# Editing a nanobody against the ATP synthase epsilon chain

This site on the alphaproteobacterial ATP synthase epsilon chain poses a mixed chemical problem. Its strands present greasy and aromatic side chains among charged ones, while nearby loops expose polar backbone. A binder must cover the former and still satisfy the hydrogen-bonding groups it buries.

Target sequence: MSETLVQFELVSPEQLLMSEEVEMVVVPGSEGDFGVLPGHSPTITTVRPGVIHIFTNGTISSRIFVAGGFSEVTSDRCTVLAEEALPVDKMDKAIVESDLQIAIDELNKTDEKTAKKLAENRVNIQRAKLAAINSPVYQ

Starting nanobody: QVQLQESGGGLVQPGGSLRLSCAASGSIFSDDLLGWYRQAPGKQREPVAISVSEHSTNYAEPVKGRFTISRDNAQNKVYLQMNSLKPEDTAVYYCWLYNINSNTLSWGQGTQVTVSS

Structure prediction before any mutation:
């Protein structure tokens, strides 16, 4: 009958952030972006910092930034577990630019291996946020 | 906004093939999302195929293994190769393009595909 929808769930460790039936979703997988349509082969993959694009009613109904996580996909369900997730439209560019500079400063101040990796990750997250909100809109 | 125009539809017998083409009025960029939807008489529009990149594509279950989406960014075209066509594939087929950087979604006007004896 109707195999035209995927159940999309977005989950933080403590709460379900979103649960709806969608036509398809594009996920920022660590090995490259991938599309999830009904009948997708089962898989589990890591998610890199980036934007989930949700397609509903022939349009992109949501763009949600995630700071990384995991994705579990089945033939009719896509679940993303993310530590940080927020709509792209609600991100403030000035705050992200400030957070990026703070993360860069932290990276430049440390030589300790673990702290350096954490700082690198914070820089990567803020750069991904900037990429998500920077559109070359002219006129 | 980029304008899209489909071509290549028509009447074909079951088991036959068609290649749909979608011409864009502007540039197609490597990070654009591209795809095809279809709408059969009396049914809701449904996704058929998506191209996230030249090497990252996916398909709806009913067409998997029979349809292939491809893109030619240099010629600003998107294609849908449809093989082993069935009467169930009868629909108007629409191409779409989403420019990630401008957050702009464009739709074509549609081309009719009819699969009948």
């Amino acid at each position: 009958m109707s195999e035209t929808l995927v159940q999309f769930e977005l989950v933080s460790p403590e709460q379900l952030l979103m649960s709806e039936e969608v036509e398809m979703v594009v996920v920022p997988g660590s090995e490259g972006d991938f599309g999830v349509l009904p009948g997708h082969s089962p898989t589990i993959t890591t998610v890199r910092p980036g934007v989930i694009h949700i397609f509903t009613n022939g349009t992109i109904s949501s763009r949600i930034f995630v700071a990384g996580g995991f994705s579990e996909v089945t033939s009719d369900r896509c679940t993303v577990l993310a530590e940080e997730a927020l709509p792209v439209d609600k991100m403030d560019k000035a705050i992200v630019e400030s957070d990026l500079q703070i993360a860069i400063d932290e990276l430049n101040k440390t030589d300790e291996k673990t702290a350096k990796k954490l700082a690198e990750n914070r820089v990567n997250i803020q750069r991904a946020k900037l990429a998500a909100i920077n559109s070359p809109v002219y006129q | 906004q980029v304008q899209l125009q489909e071509s290549g539809g028509g009447l074909v017998q079951p088991g036959g093939s068609l290649r749909l083409s979608c011409a864009a009025s502007g540039s197609i960029f490597s990070d654009d999302l591209l795809g095809w939807y279809r709408q059969a008489p009396g049914k809701q529009r449904e996704p058929v195929a998506i191209s996230v990149s030249e090497h990252s594509t996916n398909y709806a279950e009913p067409v998997k293994g029979r349809f292939t989406i491809s893109r030619d960014n240099a010629q600003n075209k998107v294609y849908l190769q449809m093989n082993s066509l069935k009467p169930e594939d009868t629909a108007v087929y629409y191409c779409w393009l989403y420019n990630i950087n401008s957050n702009t979604l464009s739709w074509g006007q549609g081309t009719q595909v009819t699969v009948s004896s």

Every structure and binding outcome here is a model's prediction, with no assay behind it. Numbering runs sequentially along each chain rather than by an antibody scheme. Each step edits the binder and is compared with the current lead, initially the starting nanobody.

## 1. S56T, I100M and L105F

Binder Ser56 hydrogen-bonds to the backbone of target Asp33, while binder Ile100 grazes target His53 and binder Leu105 rests on target Thr59. The edits are expected to hurt badly. No reliable pose emerges. All add bulk or length, so crowding is possible, but none can be singled out.

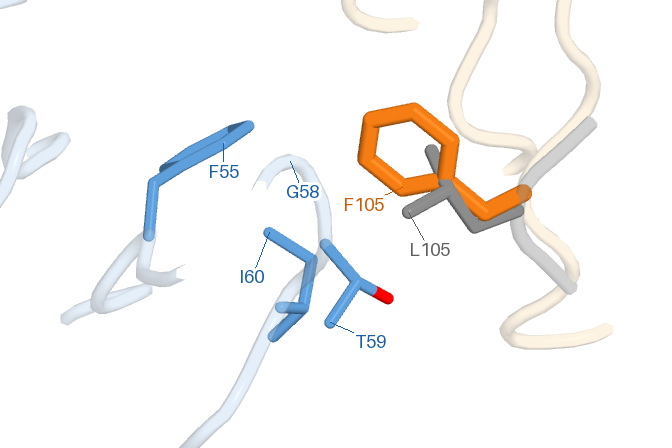
L105F near target Phe55, Gly58, Thr59 and Ile60, with the old side chain gray, the new one orange and target residues blue. Throughout, dashed lines are the polar contacts of just the one model drawn; the discussion ignores those that don't recur across predictions.

## 2. Y59R and Y98G

Binder Tyr59 skims target Leu37 and Pro38, and binder Tyr98 lies against target His53 and Ile60. Predicted binding is sharply reduced. The model cannot place the binder with confidence. Removing the ring at 98 plausibly leaves a gap, although the new charge at 59 may contribute.

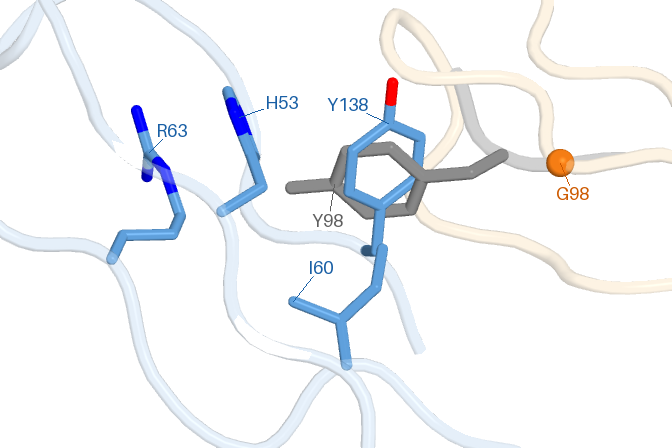
Y98G with target His53, Ile60, Arg63 and Tyr138.

## 3. L33V and V52I

Binder Leu33 contacts target Phe55, and binder Val52 sits against target Val26 and Asp33. This variant is expected to be a much weaker binder. Its placement is uncertain. Valine may fall short of the target's ring, or isoleucine may overfill its space.

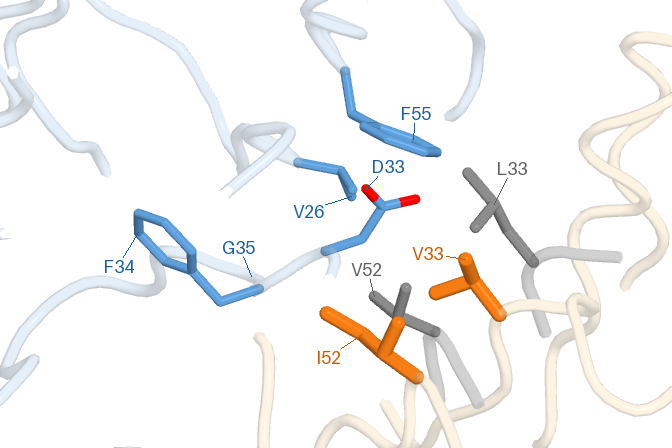
V52I and L33V with target Val26, Asp33, Phe34 and Phe55.

## 4. V52H, N58D and S102T

Binder Val52 meets target Val26 and Asp33, binder Asn58 hydrogen-bonds to the backbone of target Gly35, and binder Ser102 has no lasting contact. The combination is predicted to be very harmful. No dependable complex results. Histidine is larger and more polar than valine, and aspartate lacks asparagine's hydrogen-bond donor; either could matter.

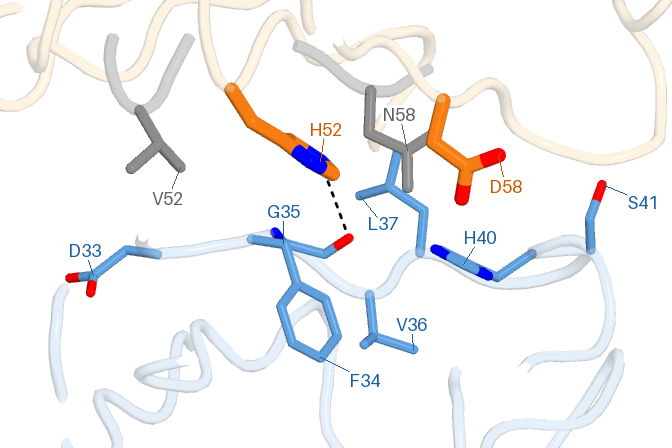
V52H and N58D with target Asp33, Gly35, Leu37 and His40.

## 5. N103S

Binder Asn103, in CDR3, lies against target Arg63. The edit is expected to hurt. The pose becomes uncertain, perhaps because serine is too short to support the same contact.

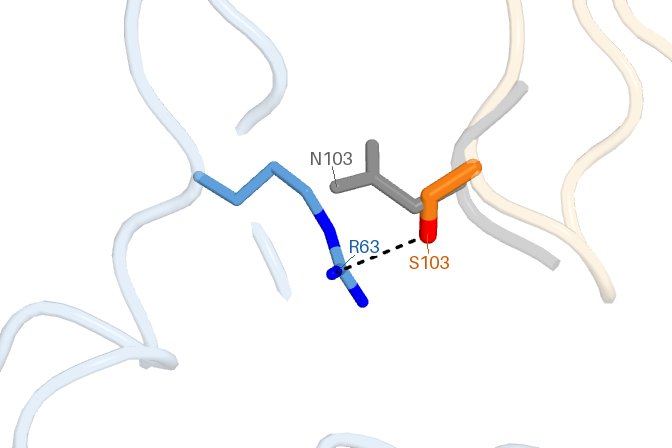
N103S with target Arg63.

## 6. W96A, Y98H and S102I

Binder Trp96 covers target Met24 and Phe55, binder Tyr98 meets target His53 and Ile60, and binder Ser102 has no regular partner. Predicted binding is greatly reduced. The model finds no convincing arrangement. Lost aromatic surface is a likely cause, though the edits are not separated.

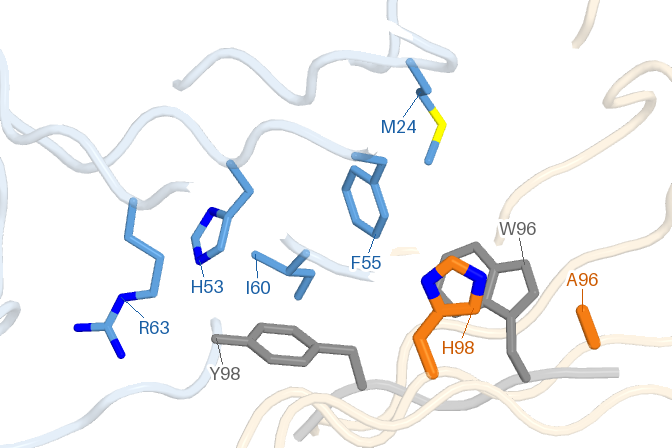
Y98H and W96A with target Met24, His53, Phe55 and Ile60.

## 7. D31N and Y59F

Binder Asp31, in CDR1, has no persistent contact, and binder Tyr59 brushes target Leu37 and Pro38. The pair is expected to help, and this variant becomes the current lead. Binder Asn31 still has no partner, and Phe59 keeps the same light touch, so contacts do not explain the gain. Shedding a negative charge near an acidic target may contribute, as may losing the hydroxyl.

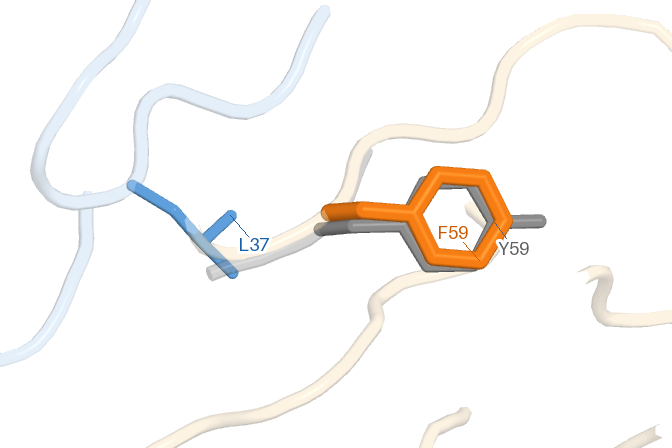
Y59F with target Leu37.

## 8. S56G

Binder Ser56, in CDR2, hydrogen-bonds to the backbone of target Asp33. Predicted binding is reduced. Gly56 makes no stable contact. Elsewhere, binder Leu33 gains target Val26, and binder Glu46 leaves target Thr4. The missing hydroxyl probably accounts for the loss, and glycine may also loosen the loop.

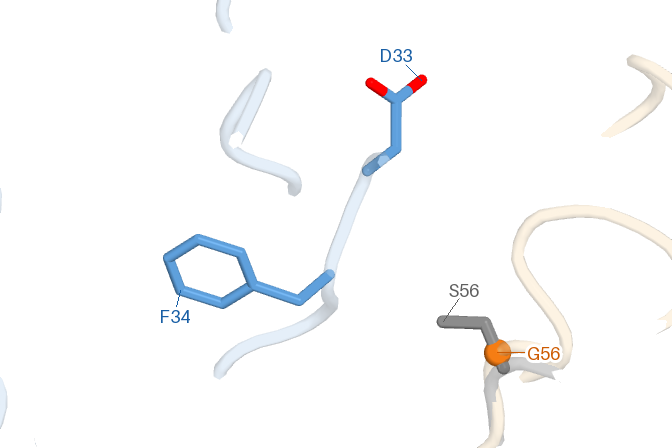
S56G with target Asp33 and Phe34.

## 9. F29Y, L33F and L105I

Binder Phe29 has no steady partner, binder Leu33 contacts target Phe55, and binder Leu105 contacts target Thr59. The result is expected to be a much stronger binder, and all three edits enter the current lead. Binder Phe33 now rests on target Val26 and His53, a surface that binder Ile100 also joins at His53. Binder Ile105 keeps target Thr59, and binder Tyr29 remains free. A broader ring at 33 plausibly covers the strands better, but the credit belongs to the set.

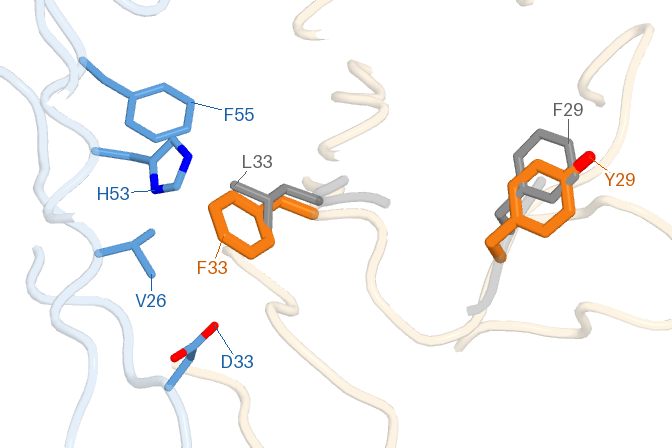
L33F and F29Y with target Val26, Asp33, His53 and Phe55.

## 10. F59K

Binder Phe59 only grazes target Leu37 and Pro38. Lysine here is predicted to be harmful. It retains just a faint contact with target Leu37. A flexible, charged chain may suit this nonpolar edge less well than a ring, consistent with the arginine variant in step 2.

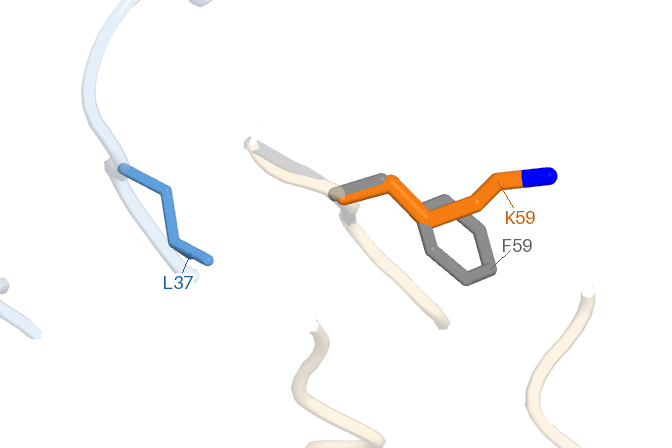
F59K with target Leu37.

## 11. S56W and N103K

Binder Ser56 bonds to the backbone of target Asp33, and binder Asn103 lies on target Arg63. These edits are expected to hurt severely. The binder adopts a different pose, with Trp56 against target Ile44 and Phe70. Binder Lys103 forms a salt bridge with target Glu9 and a hydrogen bond to target Ser19. The original pose may be disfavored by bulk at 56 or by a positive charge beside the target's arginine.

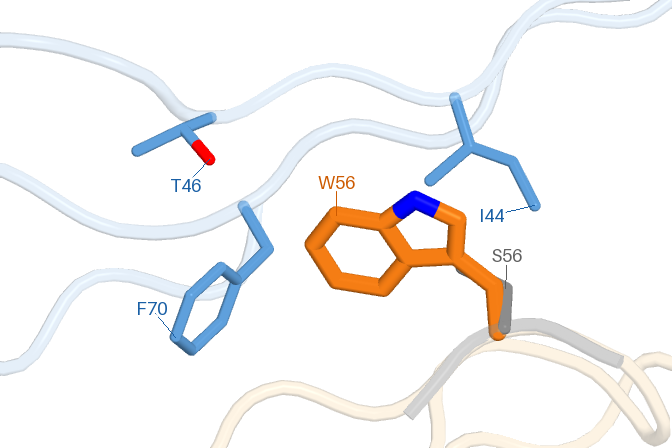
S56W with target Ile44, Thr46 and Phe70, the old binder laid onto the new pose.

## 12. N58Y, I100L and S102I

In the current lead, binder Asn58 hydrogen-bonds to target His40 and the Gly35 backbone. Binder Ile100 contacts target His53, and binder Ser102 has no fixed partner. A weaker binder is expected. Binder Tyr58 lies on target Phe34 and Gly35 and bonds to the Asp33 backbone, a bond that binder Ser56 loses. The backbone of binder Leu100 bonds to target Ser135, while binder Ile102 stays free. Binder Ile50 leaves target Leu37, and binder Ile105 gains target Phe55. The tyrosine may disrupt CDR2's hydrogen bonds, though it is not tested alone.

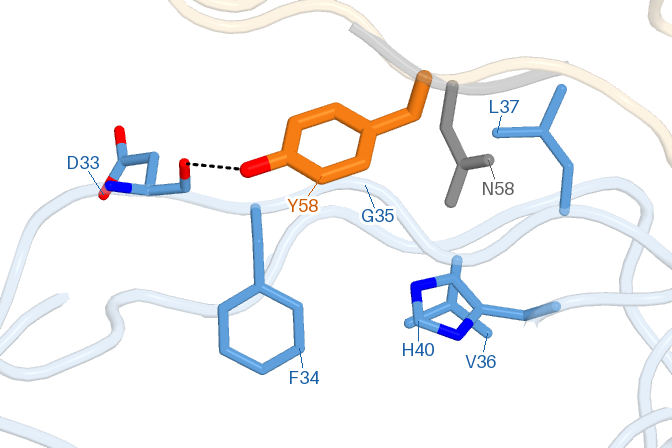
N58Y with target Asp33, Phe34, Gly35 and His40.

## 13. N99R

Binder Asn99, in CDR3, makes no sustained target contact. Predicted binding is improved, and the edit joins the current lead. Arg99 has no steady partner either. However, binder Tyr98 and Ile105 gain target Phe55 and binder Tyr29 reaches target Val137, while binder Tyr37 stops packing against target Glu23. The effect seems indirect, perhaps through loop shape or attraction to the acidic target.

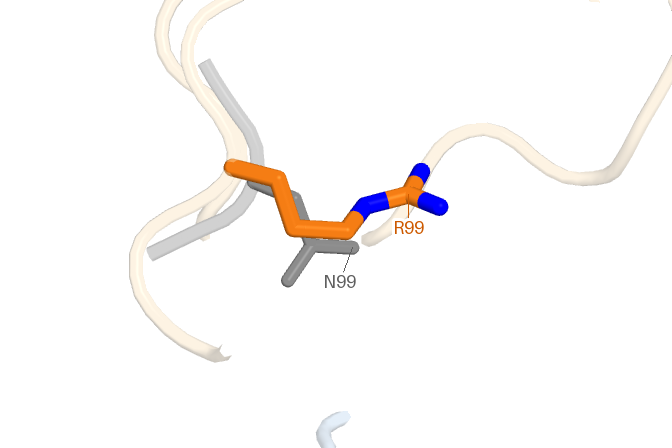
N99R, with no target residue near enough to draw.

## 14. F33W and I100L

Binder Phe33 now spans target Val26, His53 and Phe55, and binder Ile100 skims target His53 and Ser135. The edits are predicted to be harmful. Binder Trp33 keeps the same partners, and binder Leu100 only brushes target Ser135. Binder Tyr37 and Pro47 gain packing, but binder Ile50, Val52 and Asn58 lose target Leu37, Val26 and His40, respectively. The larger ring may displace CDR2, although I100L also appears in step 12 and could be responsible.

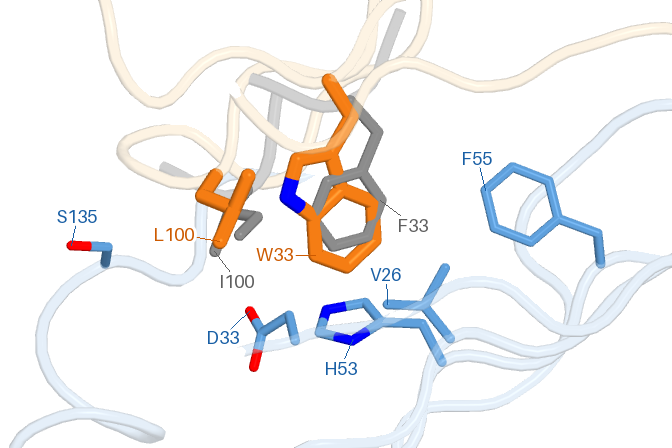
F33W and I100L with target Val26, His53, Phe55 and Ser135.

## 15. F33T

Binder Phe33 covers target Val26, His53 and Phe55. Threonine is expected to make a far weaker binder. No trustworthy pose remains. This lone edit shows that the position matters: a short, branched side chain probably cannot span the patch, which also fits the valine variant in step 3.

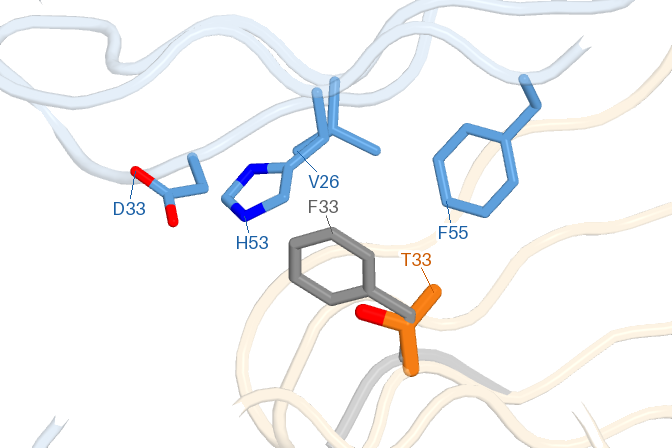
F33T with target Val26, Asp33, His53 and Phe55.

## 16. L34V and I100V

Binder Leu34 has no consistent contact, and binder Ile100 lightly touches target His53 and Ser135. Predicted binding is essentially unchanged, so the current lead stays. Binder Val34 remains free, and binder Val100 grazes target His53. Binder Tyr29, Asn31 and Asn101 lose packing on target Val137 or Tyr138, while binder Pro47 gains target Leu37 and binder Lys64 bonds to target Ser41. These shifts may offset each other.

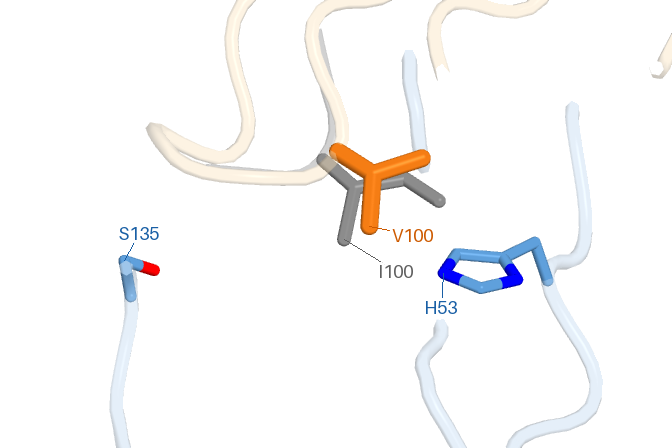
I100V with target His53 and Ser135.

## 17. N31S and N103Y

In the current lead, binder Asn31 rests on target Tyr138 and binder Asn103 on target Arg63. The pair is expected to hurt greatly. Binder Tyr103 keeps the arginine contact, but binder Ser31 loses its partner. Binder Tyr29 also leaves target Val137, while binder Tyr37 regains packing on target Glu23. A looser hold on the target's C-terminal tail or a poor fit at 103 could explain the drop.

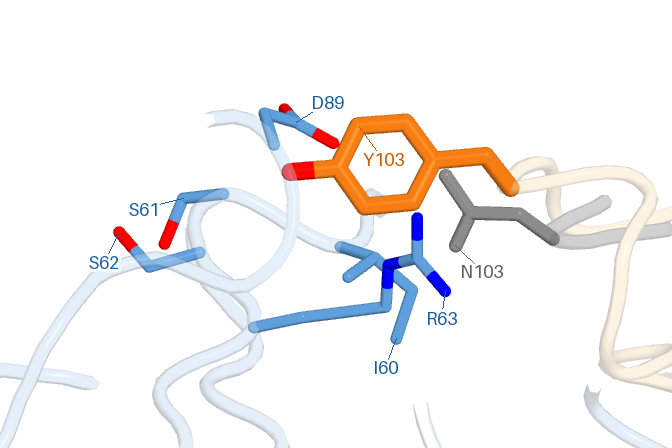
N103Y with target Ile60, Ser62, Arg63 and Asp89.

## 18. L34V

Binder Leu34 does not steadily engage the target. Alone, this edit is predicted to be harmless but no improvement, and it is not kept. Val34 likewise has no partner. Binder Pro47 gains target Leu37, and binder Asn58 trades its bond to target His40 for packing on target Gly35. Position 34 probably faces the nanobody's core, where either residue seems to fit.

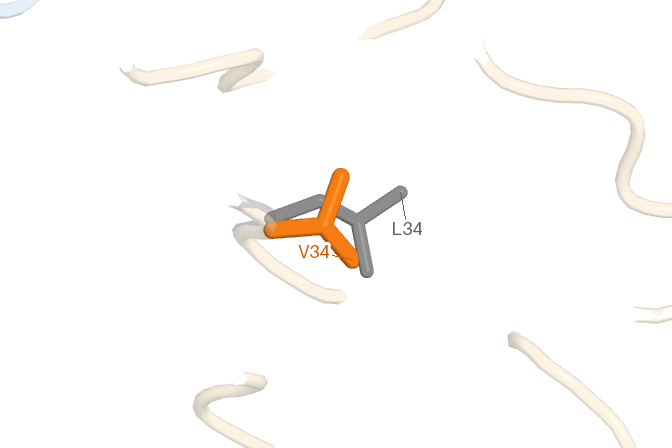
L34V, with no target residue within drawing range.

## The resulting design

The best design comes from step 13 and carries F29Y, D31N, L33F, Y59F, N99R and L105I. It is expected to bind much more strongly than the starting nanobody, and its interface is modelled with confidence.

Final sequence: QVQLQESGGGLVQPGGSLRLSCAASGSIYSNDFLGWYRQAPGKQREPVAISVSEHSTNFAEPVKGRFTISRDNAQNKVYLQMNSLKPEDTAVYYCWLYRINSNTISWGQGTQVTVSS

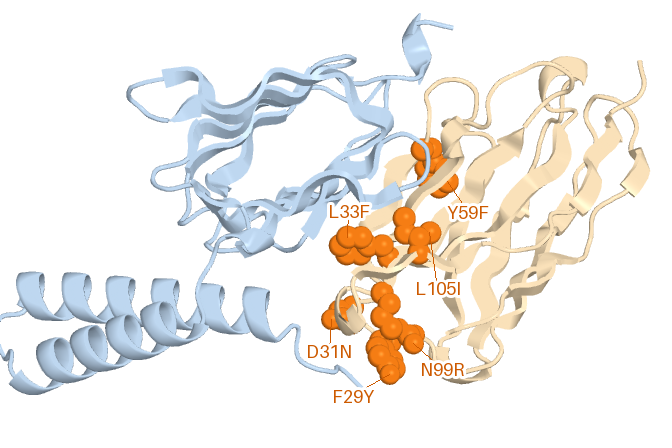
The final complex, with the target pale blue, the binder pale orange and side chains differing from the start as orange spheres.

## What the predictions favor

The predictions favor broad nonpolar coverage of target Met24, Val26, His53, Phe55 and Ile60. Binder Phe33, Trp96 and Tyr98 supply rings, flanked by aliphatic Ile50, Val52 and Ile105. Phenylalanine fares best among the variants at 33, the only one of these positions edited alone.

Around that patch, they favor compact polar residues: binder Ser56 and Asn58 for the backbone of target Asp33 and Gly35, and binder Asn103 beside target Arg63. The unedited framework adds hydrogen bonds from binder Tyr37, Glu61 and Lys64, while binder Tyr29, Asn31 and Asn101 meet the target's tail. Binder position 59 does better with a ring, and 99 with arginine despite lacking direct contact.

The predictions argue against shrinking binder residue 33, 56 or 103 and against positive charge at 59. On evidence from combined edits only, they also discourage removing the rings at 96 and 98 or placing bulky side chains at 56, 58 and 103.